# Fitting a nanobody to a C-C motif chemokine

How does a binder grip a site made mostly of loops, where exposed backbone needs hydrogen bonds and acidic, basic and greasy side chains lie close together? That is the problem posed by this C-C motif chemokine from Polypteridae.

Target sequence: MNENDANIGFLDTYKLLLSVLSQIYLTLALSYTLSLSRWHRSFEECCISYSSKPLPCKLIKTYAIQRSIDACHIDAIIFHTVRGRKICANLNELWVKERMLCVE

Starting nanobody: QVQLVESGGGSVQAGGSLRLSCAASGSISSFRLMAWFRQAPGKGREGVAVIKDFTYYADAVKGRFTISQDNAKNTLYLQMNSLKPEDTAMYYCAALKSGVSVIFSRMREKMDYWGQGTQVTVSS

Here is the predicted structure of the unmutated complex.
Amino acid sequence: MNENDANIGFLDTYKLLLSVLSQIYLTLALSYTLSLSRWHRSFEECCISYSSKPLPCKLIKTYAIQRSIDACHIDAIIFHTVRGRKICANLNELWVKERMLCVE
Amino acid sequence: QVQLVESGGGSVQAGGSLRLSCAASGSISSFRLMAWFRQAPGKGREGVAVIKDFTYYADAVKGRFTISQDNAKNTLYLQMNSLKPEDTAMYYCAALKSGVSVIFSRMREKMDYWGQGTQVTVSS
Repeated sequence: MNENDANIGFLDTYKLLLSVLSQIYLTLALSYTLSLSRWHRSFEECCISYSSKPLPCKLIKTYAIQRSIDACHIDAIIFHTVRGRKICANLNELWVKERMLCVE
Repeated sequence: QVQLVESGGGSVQAGGSLRLSCAASGSISSFRLMAWFRQAPGKGREGVAVIKDFTYYADAVKGRFTISQDNAKNTLYLQMNSLKPEDTAMYYCAALKSGVSVIFSRMREKMDYWGQGTQVTVSS
């Protein structure tokens, strides 16, 4: 291995490191901006009361989590129904924990 | 059978204050929440504030309005300070008793009881 081959290998390694560091930085920046956008959730879309009637599994498409430490005053599970409705539920109720499993 | 009756509306100059009252014929401690709404001319009825174990306000009134209740008197209050002409509206008291799912921006359709309203007019 002569000196020119060693220098070319060093430059290729350096270029690879710069590319990897650039991609890591972009990924961290994207993750940070996505976290900031979730932090700016509108207060007017917060659950303020829960359904007392259990929601049948067949109506549940997915769910989201509302946490009191983010922007809203109360914790809630927000079930998104197959017809596009949002149903606020209290995680402390057993049926809510059971219905979250319908989505897996 | 619950009746809600608002009072305390009137005319006031900008920068002034009013306190609205909503007297209930039954115990307000049995409600899941109570709220104030308003309807400006040519606009839909919108939520202003809600109270239960917490208070919550529309952005337009935050820091200027205060919702409170007195369970012994079965009365809901809205203290309105630093009033602006855009606060001019018919103000309604409302209550929720049913165990239904409610999101703040869409709570109007969920209320079980409504008052008849009291007019608030804010002049320049």

All structures and binding changes here are computed, not measured. Numbering runs sequentially along each chain rather than following an antibody scheme.

Initially, the nanobody's CDR3 loop runs along target residues E44 to S52 and reaches the K86 to C88 strand, while CDR2 covers target F43, I48, H73 and I74. Each round mutates the best design so far and is compared with it.

## Round 1: F54W/S101I

In CDR2, F54 rests against target I48 and I74. In CDR3, S101 contacts target S51, I87 and C88, hydrogen-bonding to the C88 backbone. F54W/S101I would impair recognition of the target. True?

Prediction: True, recognition would be greatly impaired. No reliable bound structure emerges. Either larger side chain may crowd the interface.

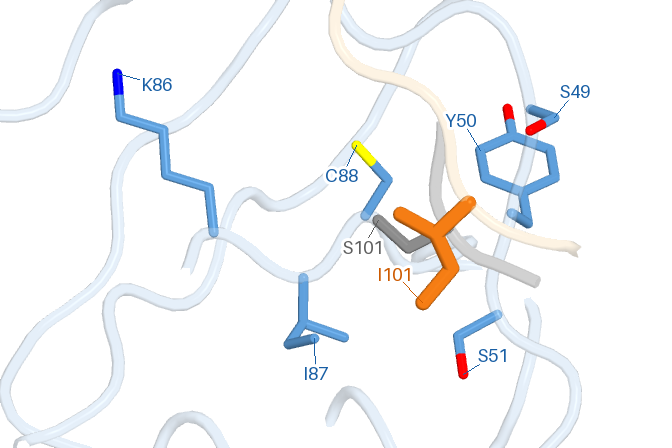
S101I beside target S51, I87 and C88, with the old side chain gray, the new one orange and target residues blue. Here and below, any dashes link polar atoms that lie close in one sampled model; a bond that most other predictions lack is treated as absent in the text.

## Round 2: V102L

V102 in CDR3 lies against target I48 and S49 and pairs with their backbone. What is the call on V102L: keep, cut, or indifferent?

Prediction: Cut; modelled binding worsens. The complex cannot be placed with confidence, but leucine's extra length may disturb the backbone pairing.

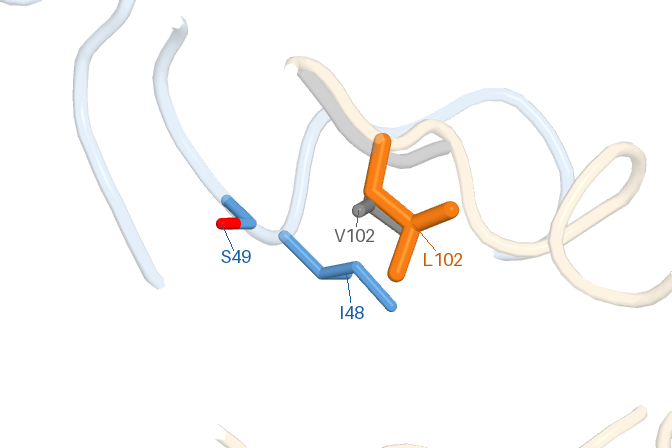
V102L near target I48 and S49.

## Round 3: F54Y/I103R

F54 touches target I48 and I74, while CDR3's I103 sits among target E45, C47, K86 and C88. Does F54Y/I103R raise binding?

Prediction: It does, and both mutations carry forward. Y54 contacts target H73 and I74. R103 forms a salt bridge with target E45 and packs against the cysteines, despite the nearby positive K86. Either mutation could supply the gain.

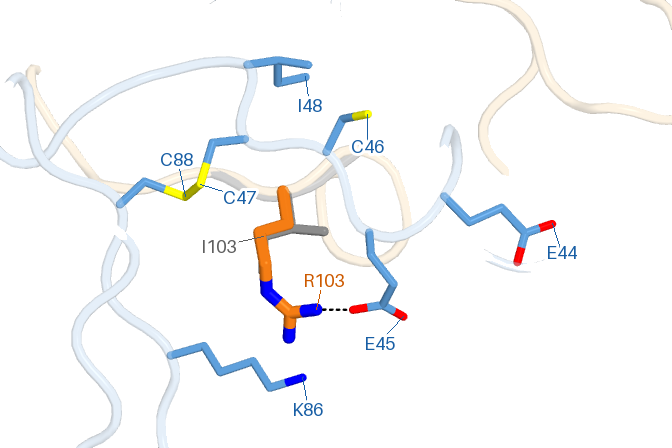
I103R among target E45, C47, K86 and C88.

## Round 4: G99D/R103I

In CDR3, G99 hydrogen-bonds through its backbone to target S52, and R103 pairs with target E45. Quick question: does G99D/R103I make the nanobody bind better?

Prediction: Yes, computed binding goes up, leaving F54Y/G99D as the best design so far. D99 bonds to the backbone and side chain of target S52, and I103 regains its original packing. Aspartate's bonds or relief of repulsion from target K86 may outweigh the lost salt bridge.

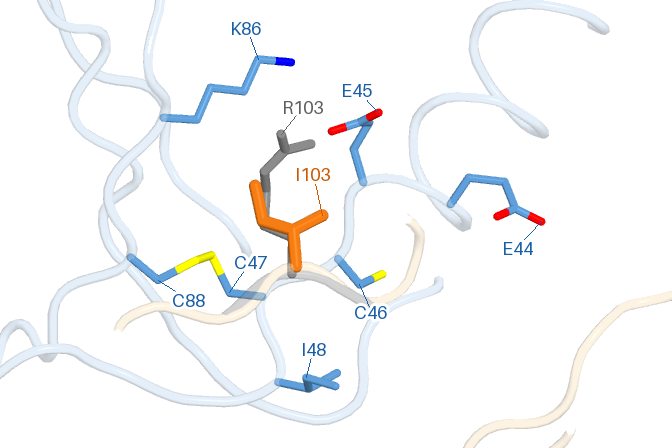
R103I among target E45, C47, K86 and C88.

## Round 5: L33M/S105N

L33 in CDR1 touches target I48, and S105 in CDR3 bonds to the backbone of target E44. L33M/S105N would impair recognition. True?

Prediction: Not true; recognition should stay about steady, and the pair is set aside. Both replacements preserve their predecessors' contacts, while hydrogen bonds gained and lost elsewhere may cancel.

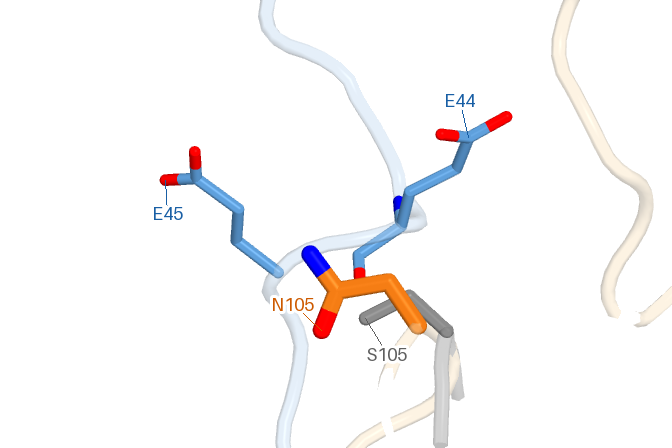
S105N beside target E44 and E45.

## Round 6: I103V/R106I

I103 spans target E45, C47, K86 and C88. CDR3's R106 forms a salt bridge with target E45, near K86. Is I103V/R106I a keep, a cut, or indifferent?

Prediction: Cut; expected binding worsens sharply. V103 no longer reaches target K86 or C88, and I106 finds no stable partner. Losing strand packing and a charge pair together probably explains the drop.

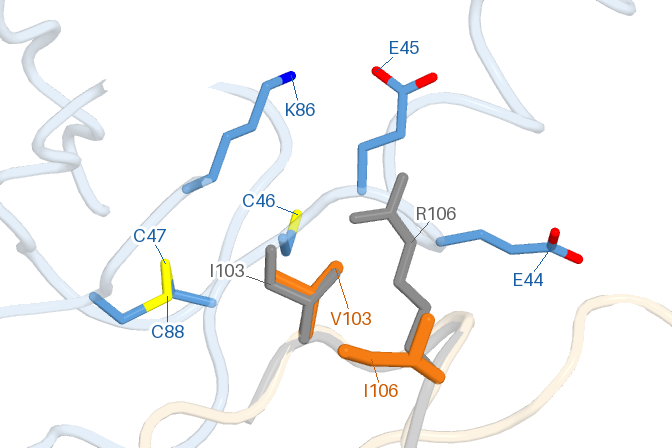
I103V/R106I near target E45, K86 and C88.

## Round 7: D59E/S101P

D59 in CDR2 bonds to target H40, near the acidic E44. S101 contacts target I87 and bonds to the C88 backbone. Does D59E/S101P raise binding?

Prediction: It doesn't; it lowers modelled binding greatly. E59 only grazes target W39 and F43. P101 packs against target S51, I87 and C88 but cannot donate a hydrogen bond. Either lost bond may matter.

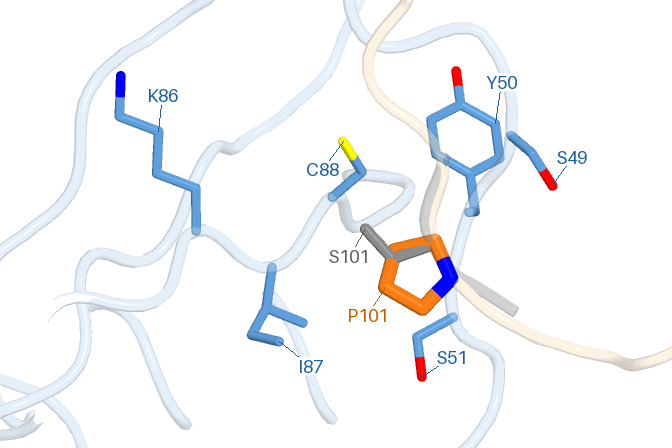
S101P beside target S51, I87 and C88.

## Round 8: L96F/S105G

In CDR3, L96 brushes target S49 and S105 holds the target E44 backbone. Does L96F/S105G make the nanobody bind better?

Prediction: No, it is expected to bind far worse. There is no trustworthy pose to inspect. Phenylalanine's bulk or glycine's flexibility could unsettle the loop.

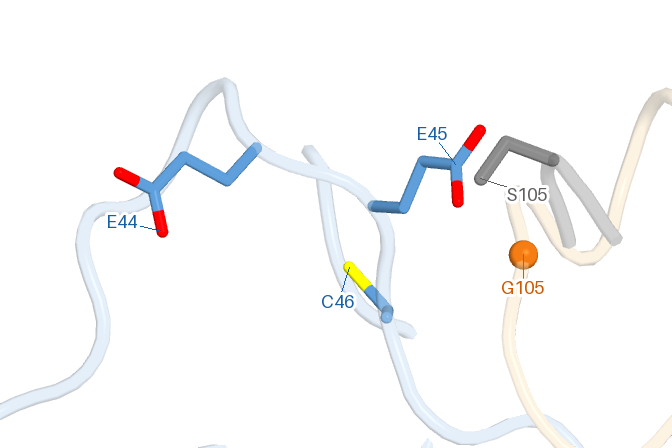
S105G near target E44, E45 and C46.

## Round 9: K52S

K52 in CDR2 makes only glancing contact with target I48. K52S would impair recognition. True?

Prediction: Not true; recognition would improve, and K52S is kept. The new serine has no lasting target contact, but hydrogen bonds shift elsewhere. Nanobody Y56 switches from the backbone of target H73 to that of C72, D59 moves from target H40 to S42, and framework K62 reaches the target R41 backbone. D99 loses its bond to the target S52 backbone. Removing the long lysine may let CDR2 settle more favorably.

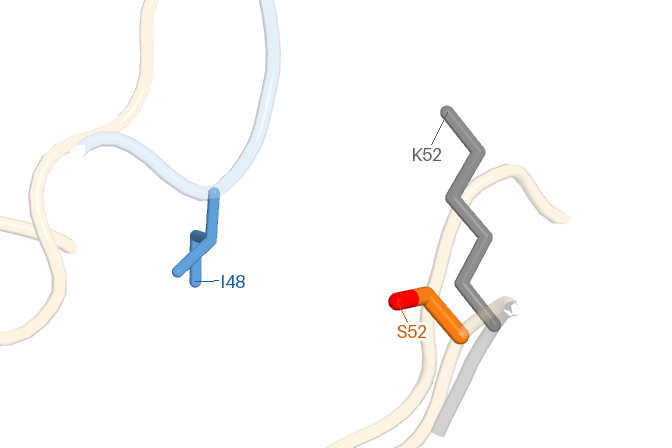
K52S near target I48.

## Round 10: R108D

R108 in CDR3 has no persistent contact with the target. What is the call on R108D: keep, cut, or indifferent?

Prediction: Indifferent; computed binding is essentially flat, so R108 stays. Aspartate finds no partner either, which probably explains why reversing the charge matters so little.

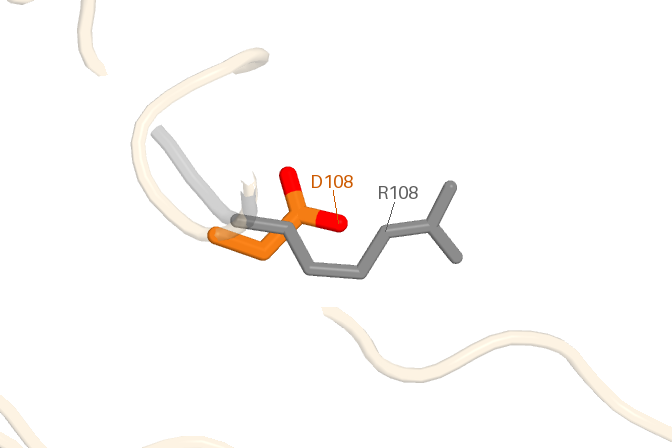
R108D, with no target residue close enough to draw.

## Round 11: R32K

R32 in CDR1 just skims target S49. Does R32K raise binding?

Prediction: It doesn't; modelled binding is about level, and R32 remains. K32 makes no stable contact, and nanobody D99 loses its bond to target S52, suggesting that this bond alone contributes little.

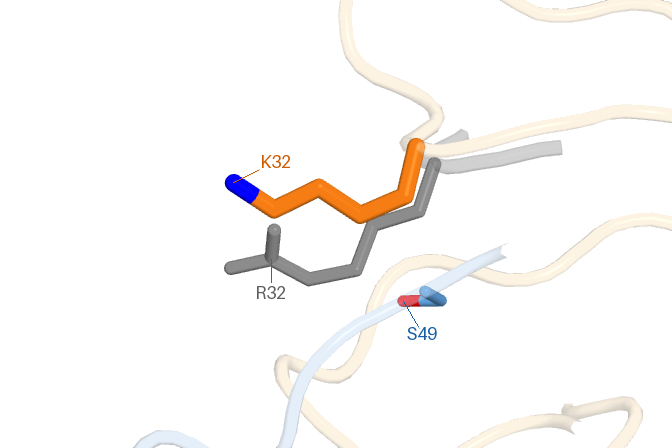
R32K near target S49.

## Round 12: D99M/F104Q

D99 bonds to target S52. CDR3's F104 leans on target F43 and E44 and pairs with the C46 backbone. Quick question: does D99M/F104Q improve binding?

Prediction: No, computed binding is far worse. M99 still contacts target S52, and Q104 keeps the old partners while adding target I48. Nanobody V50 and Y56 lose their hold on that isoleucine. The missing charge or aromatic ring could be responsible, but the contacts alone don't explain so large a fall.

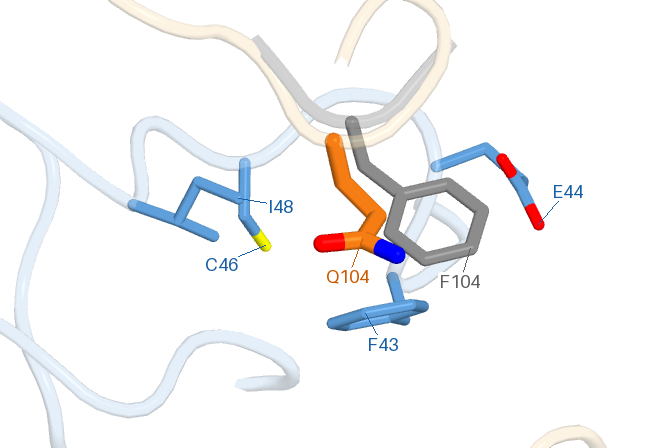
F104Q among target F43, E44, C46 and I48.

## Round 13: S105K

S105 hydrogen-bonds to target E45 and the E44 backbone. S105K would impair recognition. True?

Prediction: True, recognition would be impaired. K105 gains a salt bridge with target E45 and retains backbone pairing, but loses the side-chain bond to the target E44 backbone. A small, well-placed bonding group seems worth more here than a flexible charge.

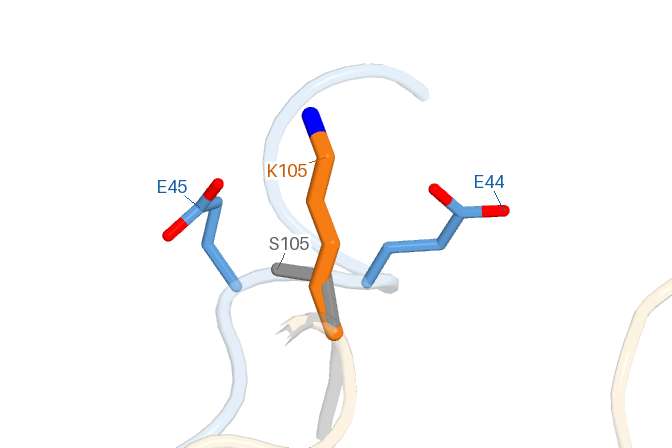
S105K beside target E44 and E45.

## Round 14: V102Y

V102 nestles against target I48 and S49, backbone to backbone. Is V102Y a keep, a cut, or indifferent?

Prediction: Cut; expected binding worsens greatly. No dependable pose results. Together with V102L, this suggests little room for anything larger than valine, whose branching also suits an extended backbone.

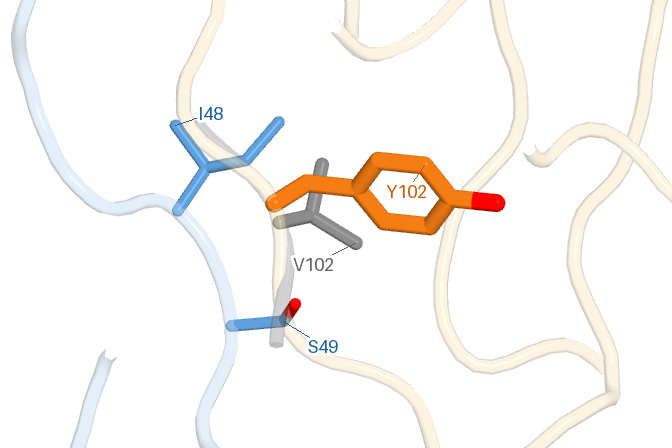
V102Y near target I48 and S49.

## Round 15: Y56A/M107L

Y56 in CDR2 covers target F43, I48 and H73 and bonds to the C72 backbone. M107 in CDR3 grazes target I48. Does Y56A/M107L raise binding?

Prediction: It doesn't; it lowers modelled binding. A56 still touches target F43 and H73 but loses I48 and the C72 bond. L107 now packs against target I48, apparently without making up for the missing tyrosine.

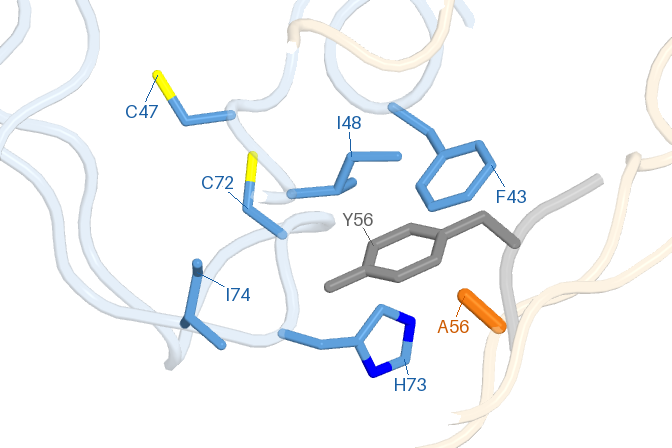
Y56A among target F43, I48, C72 and H73.

## Round 16: V100G/I103V

V100 in CDR3 bonds through its backbone to target S49, and I103 contacts target E45, C47, K86 and C88. Does V100G/I103V make the nanobody bind better?

Prediction: No, it is expected to bind worse. G100 preserves the bond, but V103 touches only target E45. Valine again looks too short, although glycine may also loosen the loop.

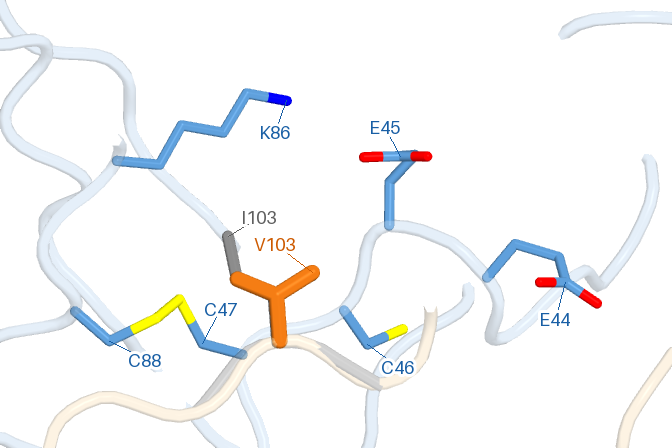
I103V near target E45, C47, K86 and C88.

## Round 17: Y57V/F104Y

Y57 in CDR2 brushes target F43. F104 rests on target F43 and E44 and pairs with the C46 backbone. Y57V/F104Y would impair recognition. True?

Prediction: Not true; recognition should stay roughly steady, and neither mutation is adopted. V57 has no stable contact, while Y104 keeps the old partners and adds target I48. Q104 makes the same contacts in round 12, so the difference may lie in the aromatic ring or the accompanying mutations.

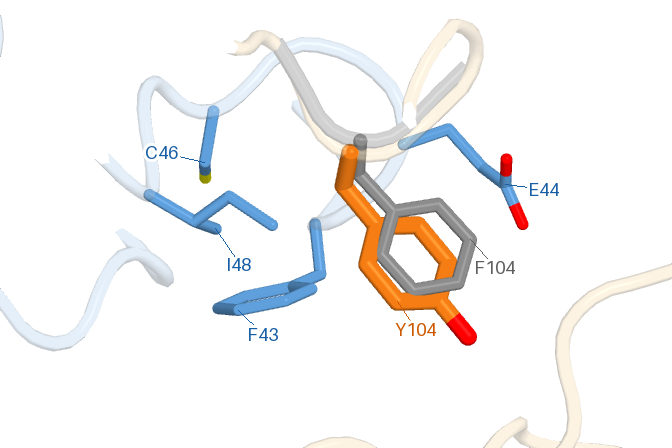
F104Y among target F43, E44, C46 and I48.

## Round 18: Y56L/S105T

Y56 contacts target F43, I48, H73 and the C72 backbone, while S105 bonds to target E44 and E45. What is the call on Y56L/S105T: keep, cut, or indifferent?

Prediction: Cut; computed binding falls steeply. L56 shifts onto target C46 and C72 without a hydrogen bond. T105 loses backbone pairing with target E44 and the bond to E45. Nanobody T55, D59 and K62 also lose bonds, suggesting disruption across both loops.

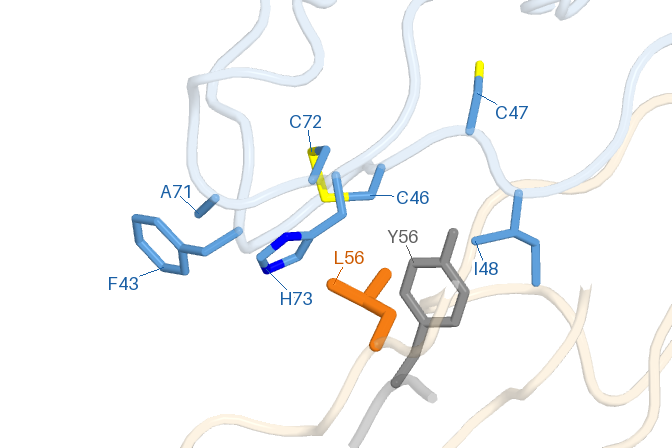
Y56L among target F43, C46, C72 and H73.

## What does this target want from a binder?

The best design overall comes from round 9 and carries K52S/F54Y/G99D. It is predicted to bind far better than the start, with a confidently modelled interface.

Final nanobody: QVQLVESGGGSVQAGGSLRLSCAASGSISSFRLMAWFRQAPGKGREGVAVISDYTYYADAVKGRFTISQDNAKNTLYLQMNSLKPEDTAMYYCAALKSDVSVIFSRMREKMDYWGQGTQVTVSS

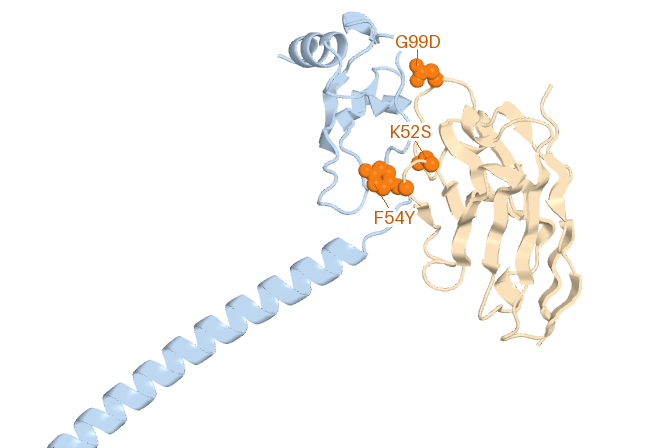
The final complex, with the target pale blue, the nanobody pale orange and side chains that differ from the start as orange spheres.

The predictions favor a CDR3 that pairs with the backbone of target E44, C46, I48 and S49, using closely fitted side chains. The clearest preferences are compact valine at 102 and a small polar residue at 105. Paired mutations also suggest a small hydrogen-bond donor at 101, enough length at 103 to reach target K86 and C88, and an aromatic ring at 104. D99 and R106 belong to the favored combination, though neither is tested alone.

In CDR2, the predictions favor serine over lysine at 52. With less certain individual credit, they favor tyrosines at 54 and 56 to cover target F43, I48, H73 and I74, and aspartate at 59 to bond with target S42.

They argue against enlarging position 102, shortening 103, removing the ring at 56, or trading the short hydrogen bonds at 101 and 105 for bulk or charge. Changes at the peripheral positions 32 and 108 bring no expected gain.